Q: What surface of the target does this binder cover?

A: The target is a recombinase zinc beta ribbon domain-containing protein from Clostridium, possibly just one domain of it. The binder, a 126-residue nanobody, covers a patch made mostly of helices and loops, where hydrophobic side chains lie among polar and charged ones. All structures and binding outcomes here are computed, with no experiment behind them.

Q: These are the sequences, each numbered sequentially along its chain.

Target: MNYNYLFTKLIKCYCGGNYRGKLERKVPSYICSKYSNYGSCTRRKVKEDLLLYYVERFCREQGITFEKNIYFIHEIVDIITVNEEGKTTIKYKNGEEQKIS

Starting binder: QVQLQESGGGLVAAGGSLRLSCAASGNTRSILVMGWYRQAPGKERELVASILGERTTNYADSVKGRFTISRDNAKNTVYLAMASLKPEDTAVYYCAASTNFRALVIGAGAEQWNYWGQGTQVTVSS

Predicted structure:
């Protein structure tokens, strides 16, 4: 059965690749597609729970109620980037950024 | 730089229905939240409903279950479907738009809303 990845299509790698969802021991995470397909990028894993923690914190700081579903997350998150050093940044549609690593 | 234009107001009997529309024009790409306020004679303007994107909604307790907010981002238009109308729903209804997520919260201050329409009268007769 396919897991519905909440951050699908939102996570971009410094290498130009996109992150895709993956379950490891039933734990949802995301890895760069260029690594997973070709081994041509660093295998860096971004856990869904970590992204959720920070998105929920952002919502709390904005005074809005967090909803754990793909539609709500895609309405507030603009893009998530993972840089060369593995640092993850969430950019929100209001222009604010949140560094999570 | 954004203009909001309401339509659909009018006179309706108690128990009836109306649908308000609000079209946004101008530099609409930065708009995150749209909503409806109302102001009855002698009362303060109050939030009726708000919507983030096309799906995340919030409602004042007085209208829950009777009013539905919806939004078509392709048309830059927000709607308020009002059913089971009561005389106490009589008010001028204002469309509003915001570039700030905080405007979604019931009770958010007026400073959270960047743009306002001119209002449309809704009168519910008993």
């Amino acid at each position: 059965m396919n897991y519905n990845y909440l951050f699908t299509k939102l996570i971009k790698c410094y290498c130009g690749g996109n992150y895709r969802g993956k379950l490891e021991r039933k734990v949802p995470s995301y890895i760069c597609s260029k690594y997973s397909n070709y081994g041509s990028c660093t295998r860096r894993k971004v856990k869904e729970d970590l992204l959720l923690y920070y998105v929920e914190r952002f919502c709390r700081e904005q005074g809005i109620t967090f909803e754990k579903n793909i539609y709500f997350i895609h309405e507030i998150v603009d893009i998530i980037t993972v840089n060369e050093e593995g640092k993850t940044t969430i950019k929100y549609k209001n222009g604010e950024e949140q560094k999570i690593s | 730089q954004v203009q909001l234009q309401e339509s659909g107001g009018g006179l309706v009997a108690a128990g009836g229905s109306l649908r308000l529309s609000c079209a946004a024009s101008g530099n609409t790409r930065s708009i995150l939240v749209m909503g409806w306020y109302r102001q009855a004679p002698g009362k303060e303007r109050e939030l009726v409903a708000s919507i983030l994107g096309e799906r995340t909604t919030n409602y004042a307790d007085s209208v829950k279950g009777r009013f539905t907010i919806s939004r078509d981002n392709a048309k830059n238009t927000v709607y308020l479907a009002m059913a089971s109308l009561k005389p106490e729903d009589t008010a001028v209804y204002y469309c509003a738009a915001s570039t700030n997520f905080r405007a979604l919260v019931i009770g958010a201050g007026a400073e959270q809303w960047n743009y306002w329409g001119q209002g449309t009268q809704v009168t519910v007769s008993s």

Where do they meet?

A: In the binder's CDR1, L32 rests against the target's K93 and N94. In CDR2, R55 meets the target's Y71, and T56 meets F72. In CDR3, F101 sits among the target's F58, I64, I76 and N94, while R102, L104 and V105 lie along the stretch from E61 to I64. Every replacement is made in the binder and compared with the baseline, the best design so far.

Q: After L104F, how well is the binder expected to bind?

A: Probably about as well as before. Leucine at this CDR3 position leans on the target's I64, and phenylalanine does the same. The larger hydrophobic side chain finds no new partner, which may be why it brings no gain. The starting design remains the baseline.

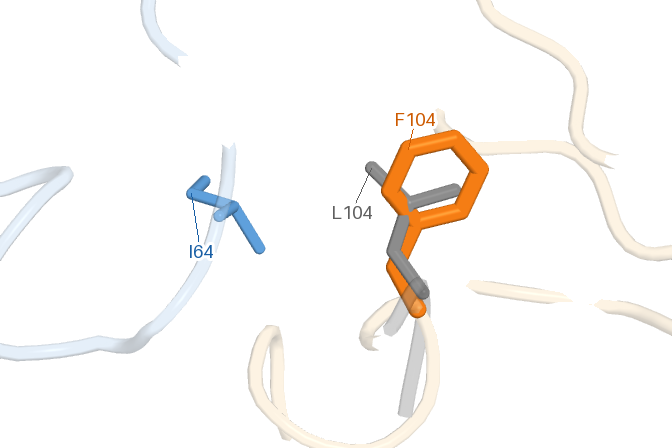
L104F beside the target's I64, with the old side chain in gray, the new one in orange and target residues in blue. Dashes in these pictures mark polar contacts in a single prediction; the description keeps to bonds found in a majority of the models.

Q: Is the L32Y variant a predicted improvement over the baseline?

A: No, it's a long step backward. Leucine lies against K93 and N94 in a target loop, but with tyrosine the binder has no reliable modelled placement. The ring may be too bulky for this spot, though there are no new contacts to check that against.

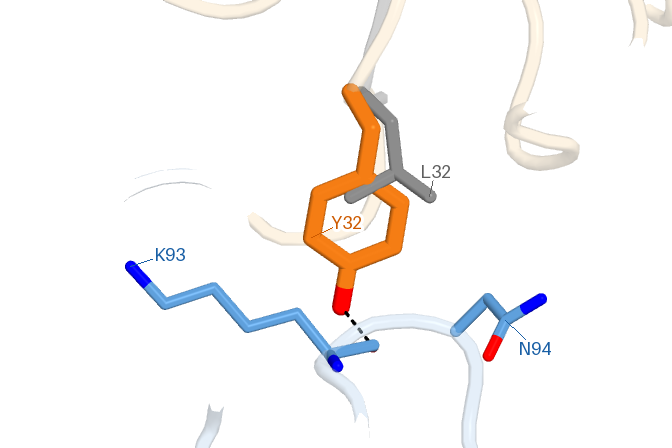
L32Y with the target's K93 and N94.

Q: How does predicted affinity change with L52F?

A: It falls sharply. This CDR2 leucine only grazes the target's F72, E75 and I76, yet phenylalanine leaves the binding position uncertain. A light contact need not mean spare room, and a rigid ring may fit poorly where a branched aliphatic chain sits comfortably.

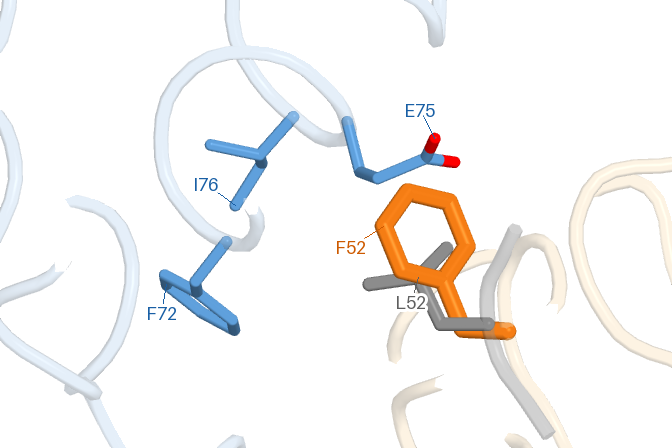
L52F with the target's F72, E75 and I76.

Q: In the model, does L32A tighten or loosen the complex?

A: It loosens it greatly, and no dependable arrangement of the two proteins emerges. Alanine is probably too short to reach the target's K93 and N94 as leucine does. Together with the tyrosine result, this suggests that position 32 needs a side chain of medium size.

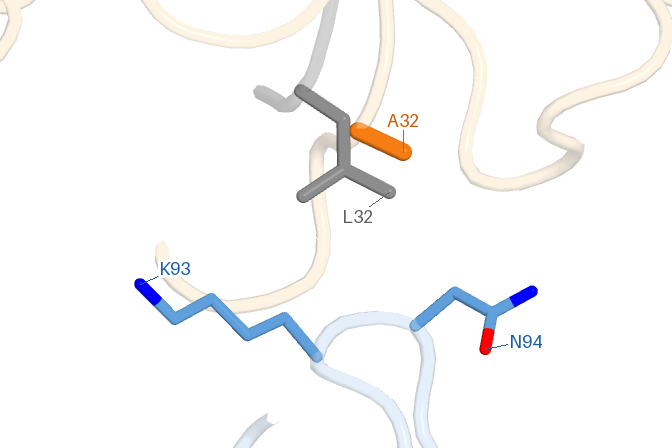
L32A with the target's K93 and N94.

Q: Up, down or flat: what does L104M do to predicted binding?

A: Flat. Methionine only brushes the target's I64, where leucine makes firmer contact, and the binder's T56 loses its contact with F72. Neither loss shifts the outcome, so position 104 seems tolerant among these hydrophobic residues. The baseline keeps its leucine.

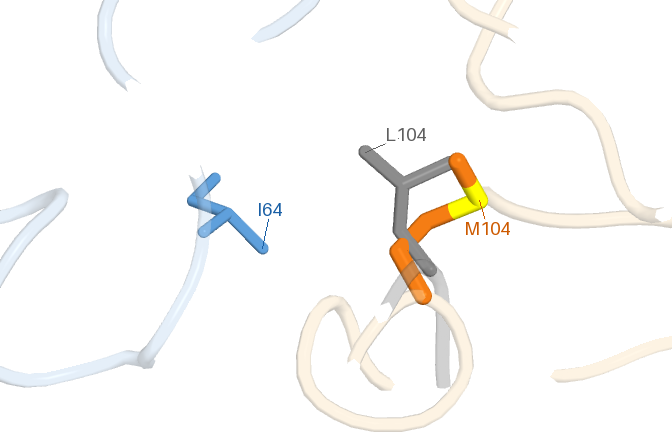
L104M beside the target's I64.

Q: With T56I, how well should the binder bind?

A: Probably much as it did. Threonine rests on the target's F72, and isoleucine keeps that contact while also reaching E75. Elsewhere, the binder's F101 picks up Q62. Both side chains branch at the beta carbon, so the similar shape may explain the tolerance. The added contacts bring no clear benefit, and threonine stays.

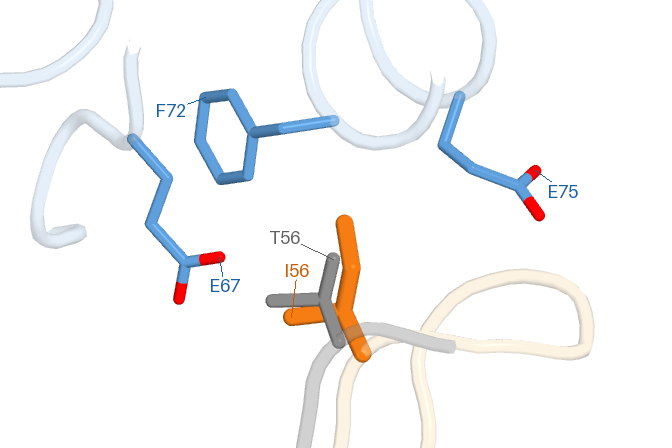
T56I with the target's E67, F72 and E75.

Q: Does the L52H variant improve on the baseline in the prediction?

A: No, it's far worse. Leucine's light touch on the target's F72, E75 and I76 gives way to a complex that cannot be modelled with confidence. A polar ring fares as poorly as a nonpolar one, which points to shape as a likely constraint here.

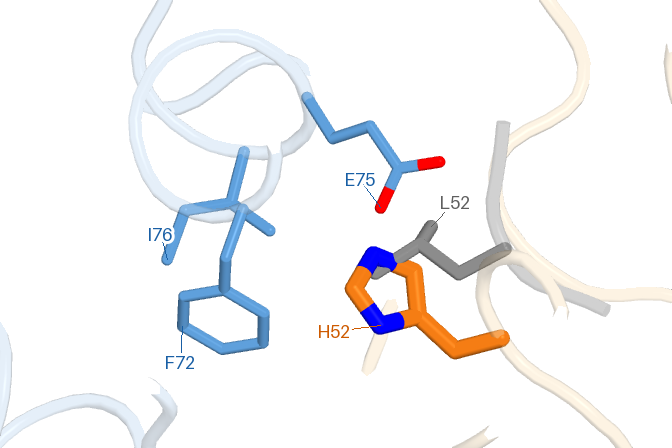
L52H with the target's F72, E75 and I76.

Q: What happens to predicted affinity with G53Y?

A: It drops steeply. This CDR2 glycine hardly meets the target's E75, whereas tyrosine presses against it, and the binder's L52 gains contact with E75 too. The added contacts don't explain the drop. One possibility is that the loop accommodates a stiff ring poorly.

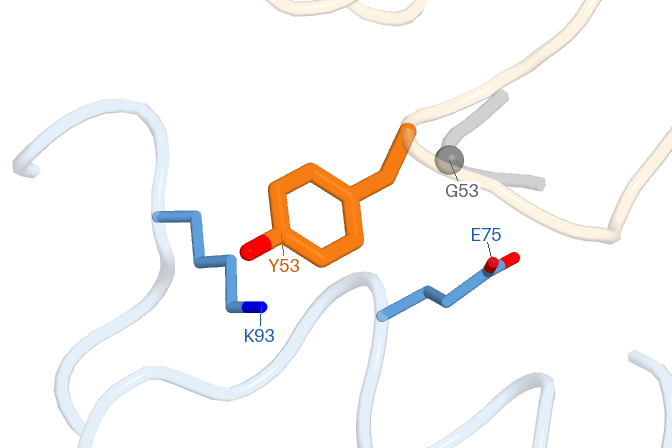
G53Y with the target's E75 and K93.

Q: Does A110E make the modelled complex tighter or looser?

A: Tighter. Neither alanine nor glutamate at this CDR3 position keeps up any contact with the target. Elsewhere the binder's F101 gains Q62, but that also happens with T56I, to no advantage, so the contacts leave the gain unexplained. An indirect effect on the loop's shape is possible. A110E joins the baseline.

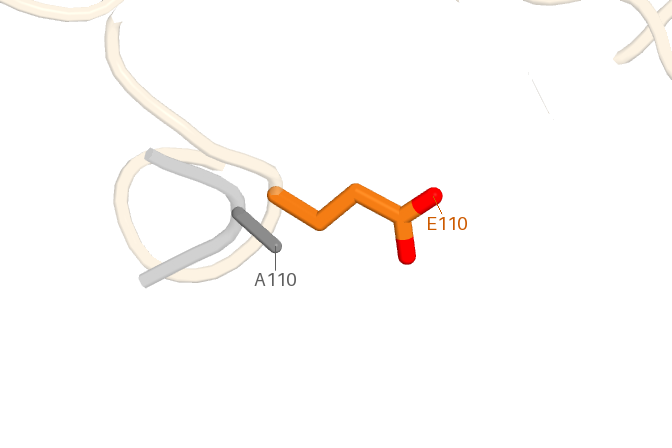
A110E, with no target residue close enough to be drawn.

Q: Does predicted binding go up, go down or stay flat with F101Y?

A: Down, by a wide margin. Phenylalanine nestles among the target's F58, Q62, I64, I76 and N94. Tyrosine keeps all of these and adds hydrogen bonds to the backbone of I76 and K93. Burying a hydroxyl means stripping away its water and making room for it, and in this largely hydrophobic pocket the new bonds may not repay that cost.

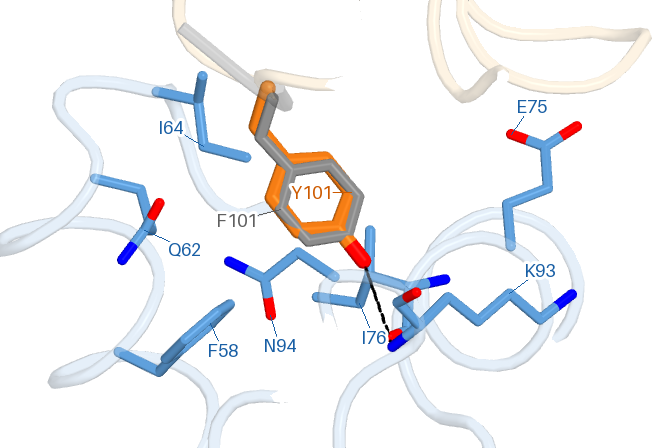
F101Y among the target's F58, Q62, I64, E75, I76, K93 and N94.

Q: How well is the binder expected to bind after T56N?

A: Probably less well than before. Asparagine meets the target's F72 just as threonine does, so the contacts alone don't account for it. Threonine and isoleucine share a beta branch that asparagine lacks, and that shape may suit the loop or the aromatic neighbour better.

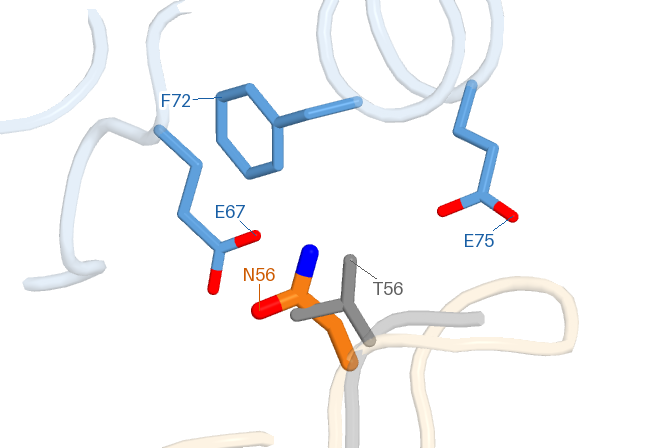
T56N with the target's E67, F72 and E75.

Q: Is the G53H variant predicted to beat the baseline?

A: No, it falls far behind. Where glycine just skims the target's E75, histidine lies against it and forms a hydrogen bond to its backbone. The binder's L52 also gains E75, but T56 loses F72. The ring may be unsettling the way CDR2 sits on the helix.

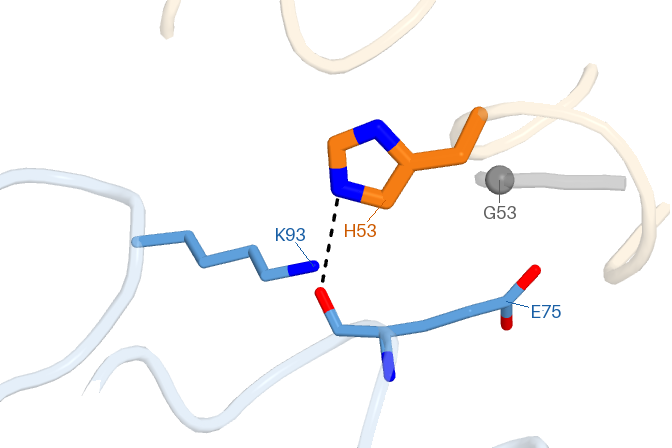
G53H with the target's E75 and K93.

Q: Describe the change in predicted affinity from N58A.

A: It rises. The binder's position 58, in CDR2, makes no lasting target contact as either asparagine or alanine. The only contact change is that the binder's R102 loses its hydrogen bond to the backbone of the target's E61, which doesn't explain a gain. The effect may lie within the nanobody itself. The baseline now carries A110E+N58A.

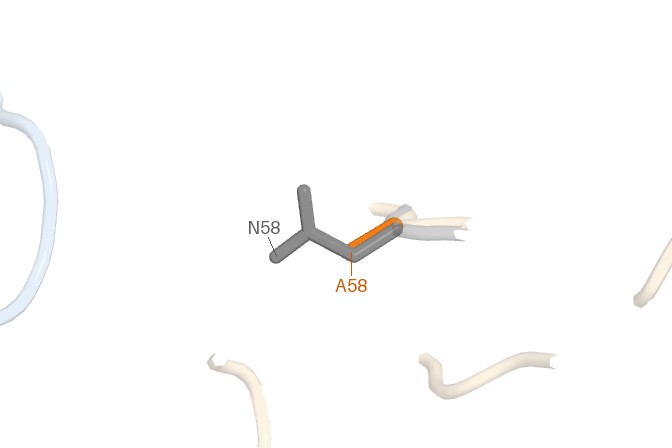
N58A, with no target residue near enough to be drawn.

Q: Does G53Q tighten or loosen the complex in the model?

A: Neither; it holds about as well as before. Glutamine settles against the target's E75, which glycine scarcely reaches. The binder's L52 also gains E75, and the backbone of T56 forms a hydrogen bond to it. A long, flexible side chain may adapt where rings cannot, although the baseline has also changed since those variants. Glycine stays.

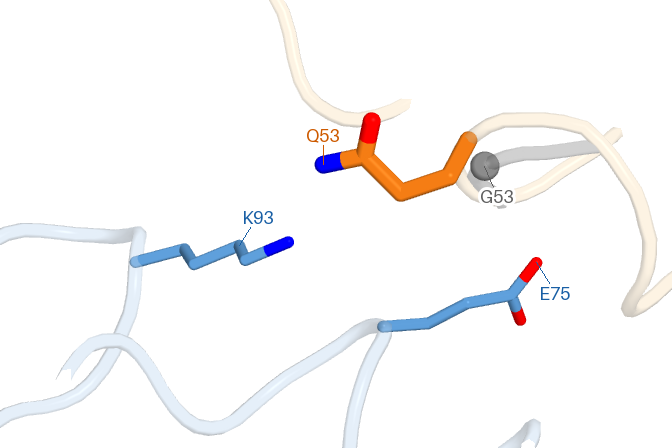
G53Q with the target's E75 and K93.

Q: Up, down or flat for predicted binding with L32N?

A: Flat. Leucine touches the target's K93 and N94. Asparagine gives up N94 but stays against K93 and forms a hydrogen bond to its backbone, which may offset the loss. It is close to leucine in size, so size seems to matter more here than hydrophobicity. Leucine remains in the baseline.

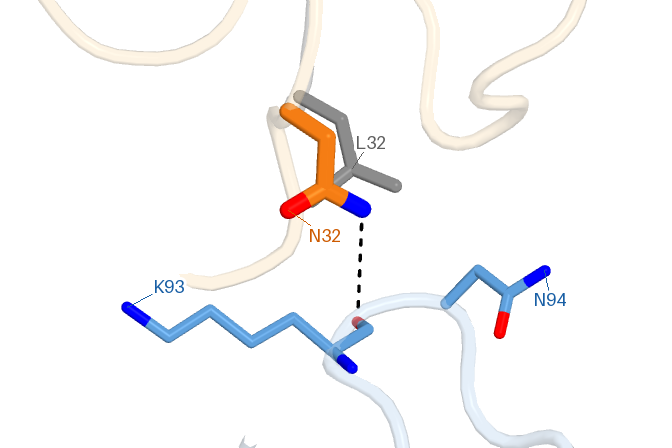
L32N with the target's K93 and N94.

Q: After R55H, how well is the binder likely to bind?

A: Probably better than before. In the baseline, this CDR2 arginine rests on the target's Y71 while its backbone makes a hydrogen bond to E75. Histidine keeps both, and its side chain also lies against E75 and forms a hydrogen bond with it. The binder's L52 now settles onto F72 and E75, and the backbone of T56 bonds to E75. The compact hydrogen-bond donor seems to let the whole loop seat more closely around the glutamate. R55H is carried forward.

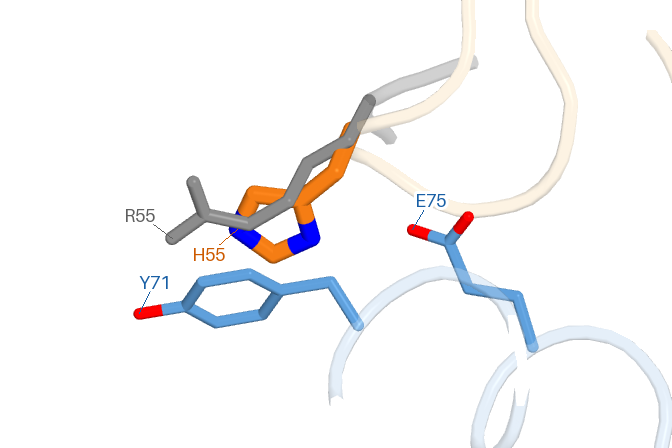
R55H with the target's Y71 and E75.

Q: Is the R102W variant an improvement in the prediction?

A: No, it's a major setback. By now this CDR3 arginine only skims the target's Q62, G63 and I64. Tryptophan presses on G63, while over in CDR2, L52 loses F72 and E75 and T56 loses its backbone hydrogen bond to E75. The bulky ring may tilt the binder enough to pull CDR2 away from the helix.

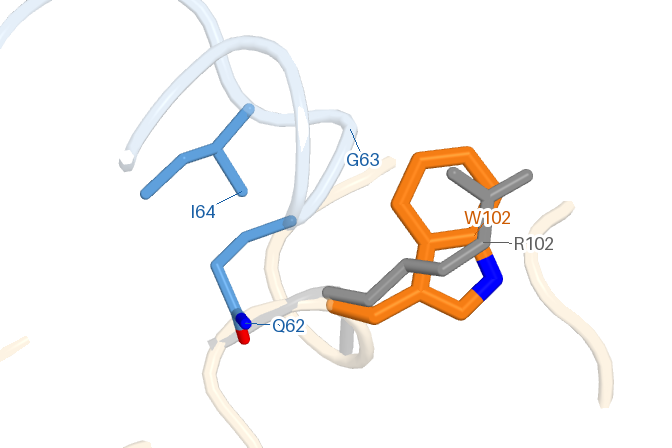
R102W with the target's Q62, G63 and I64.

Q: How does predicted affinity respond to G53N?

A: It falls a long way. Glycine sits at the fringe of the target's E75, and with asparagine the binder's placement becomes unreliable. Since the larger glutamine is tolerated on an earlier baseline, size alone is not the explanation. Asparagine, histidine and tyrosine all branch closer to the backbone than glutamine does, which may crowd this spot.

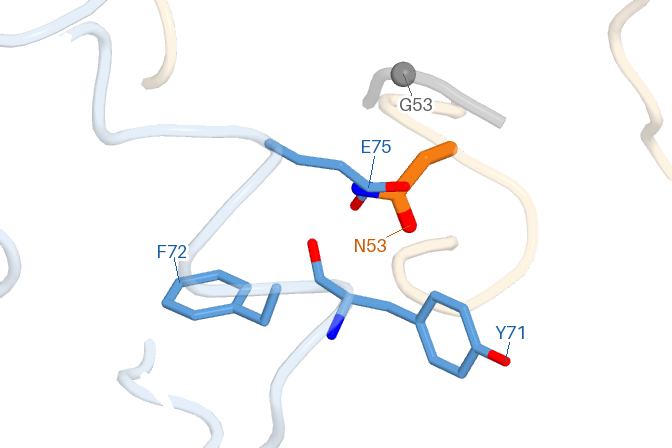
G53N laid onto the earlier design's pose, with the target's Y71, F72 and E75.

Q: On the baseline carrying A110E+N58A+R55H, does T56N tighten or loosen the modelled complex?

A: It loosens it. Threonine here rests on the target's F72 and bonds to E75 through both backbone and side chain. Asparagine keeps F72 and a side-chain hydrogen bond to E75, but the backbone bond disappears, and the binder's L52 comes away from F72 and E75. This again suggests that a beta-branched residue helps hold the loop in place. Threonine stays.

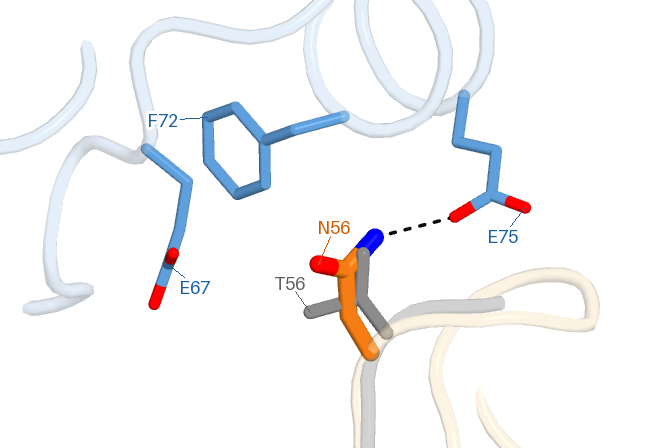
T56N with the target's E67, F72 and E75.

Q: Which design comes out best overall?

A: The one with A110E+N58A+R55H. It is predicted to bind far better than the starting design, and its interface is modelled with confidence.

Final binder: QVQLQESGGGLVAAGGSLRLSCAASGNTRSILVMGWYRQAPGKERELVASILGEHTTAYADSVKGRFTISRDNAKNTVYLAMASLKPEDTAVYYCAASTNFRALVIGAGEEQWNYWGQGTQVTVSS

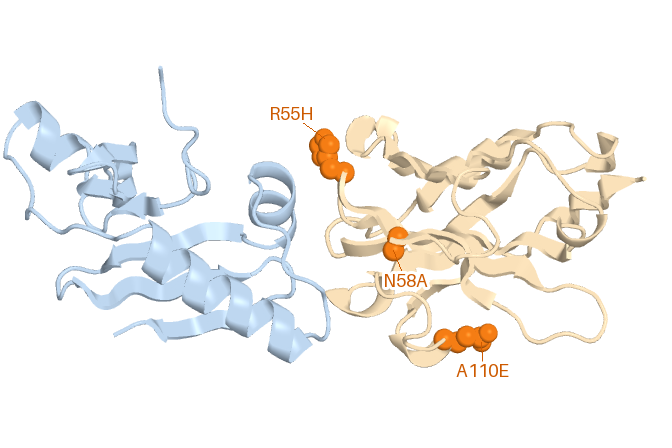
The whole final complex, with the target in pale blue, the binder in pale orange and the side chains that differ from the start as orange spheres.

Q: What does this target want from a binder?

A: The predictions favor a hydrophobic anchor in CDR3 and a hydrogen-bonding CDR2. The binder's F101 fills the pocket formed by the target's F58, Q62, I64, I76, K93 and N94, with V105 alongside on I64. In CDR2, the backbones of E54, H55 and T56 and the side chains of H55 and T56 bond to the target's E75, while H55 covers Y71, and L52 and T56 cover F72.

That means phenylalanine at binder position 101, histidine at 55, leucine at 52 and a beta-branched residue at 56. Position 32 does best with a medium-sized side chain against the target's K93, either leucine or asparagine. Position 53 suits glycine or tolerates glutamine, and 104 accepts leucine, phenylalanine or methionine. Glutamate at 110 and alanine at 58 are favored without any steady target contact of their own.

The predictions argue against a hydroxyl on the ring at 101, tryptophan at 102, rings at 52 or 53, asparagine at 53 or 56, and either tyrosine or alanine at 32. Extra contacts alone are a poor guide, since several variants gain them and are still predicted to bind much less well.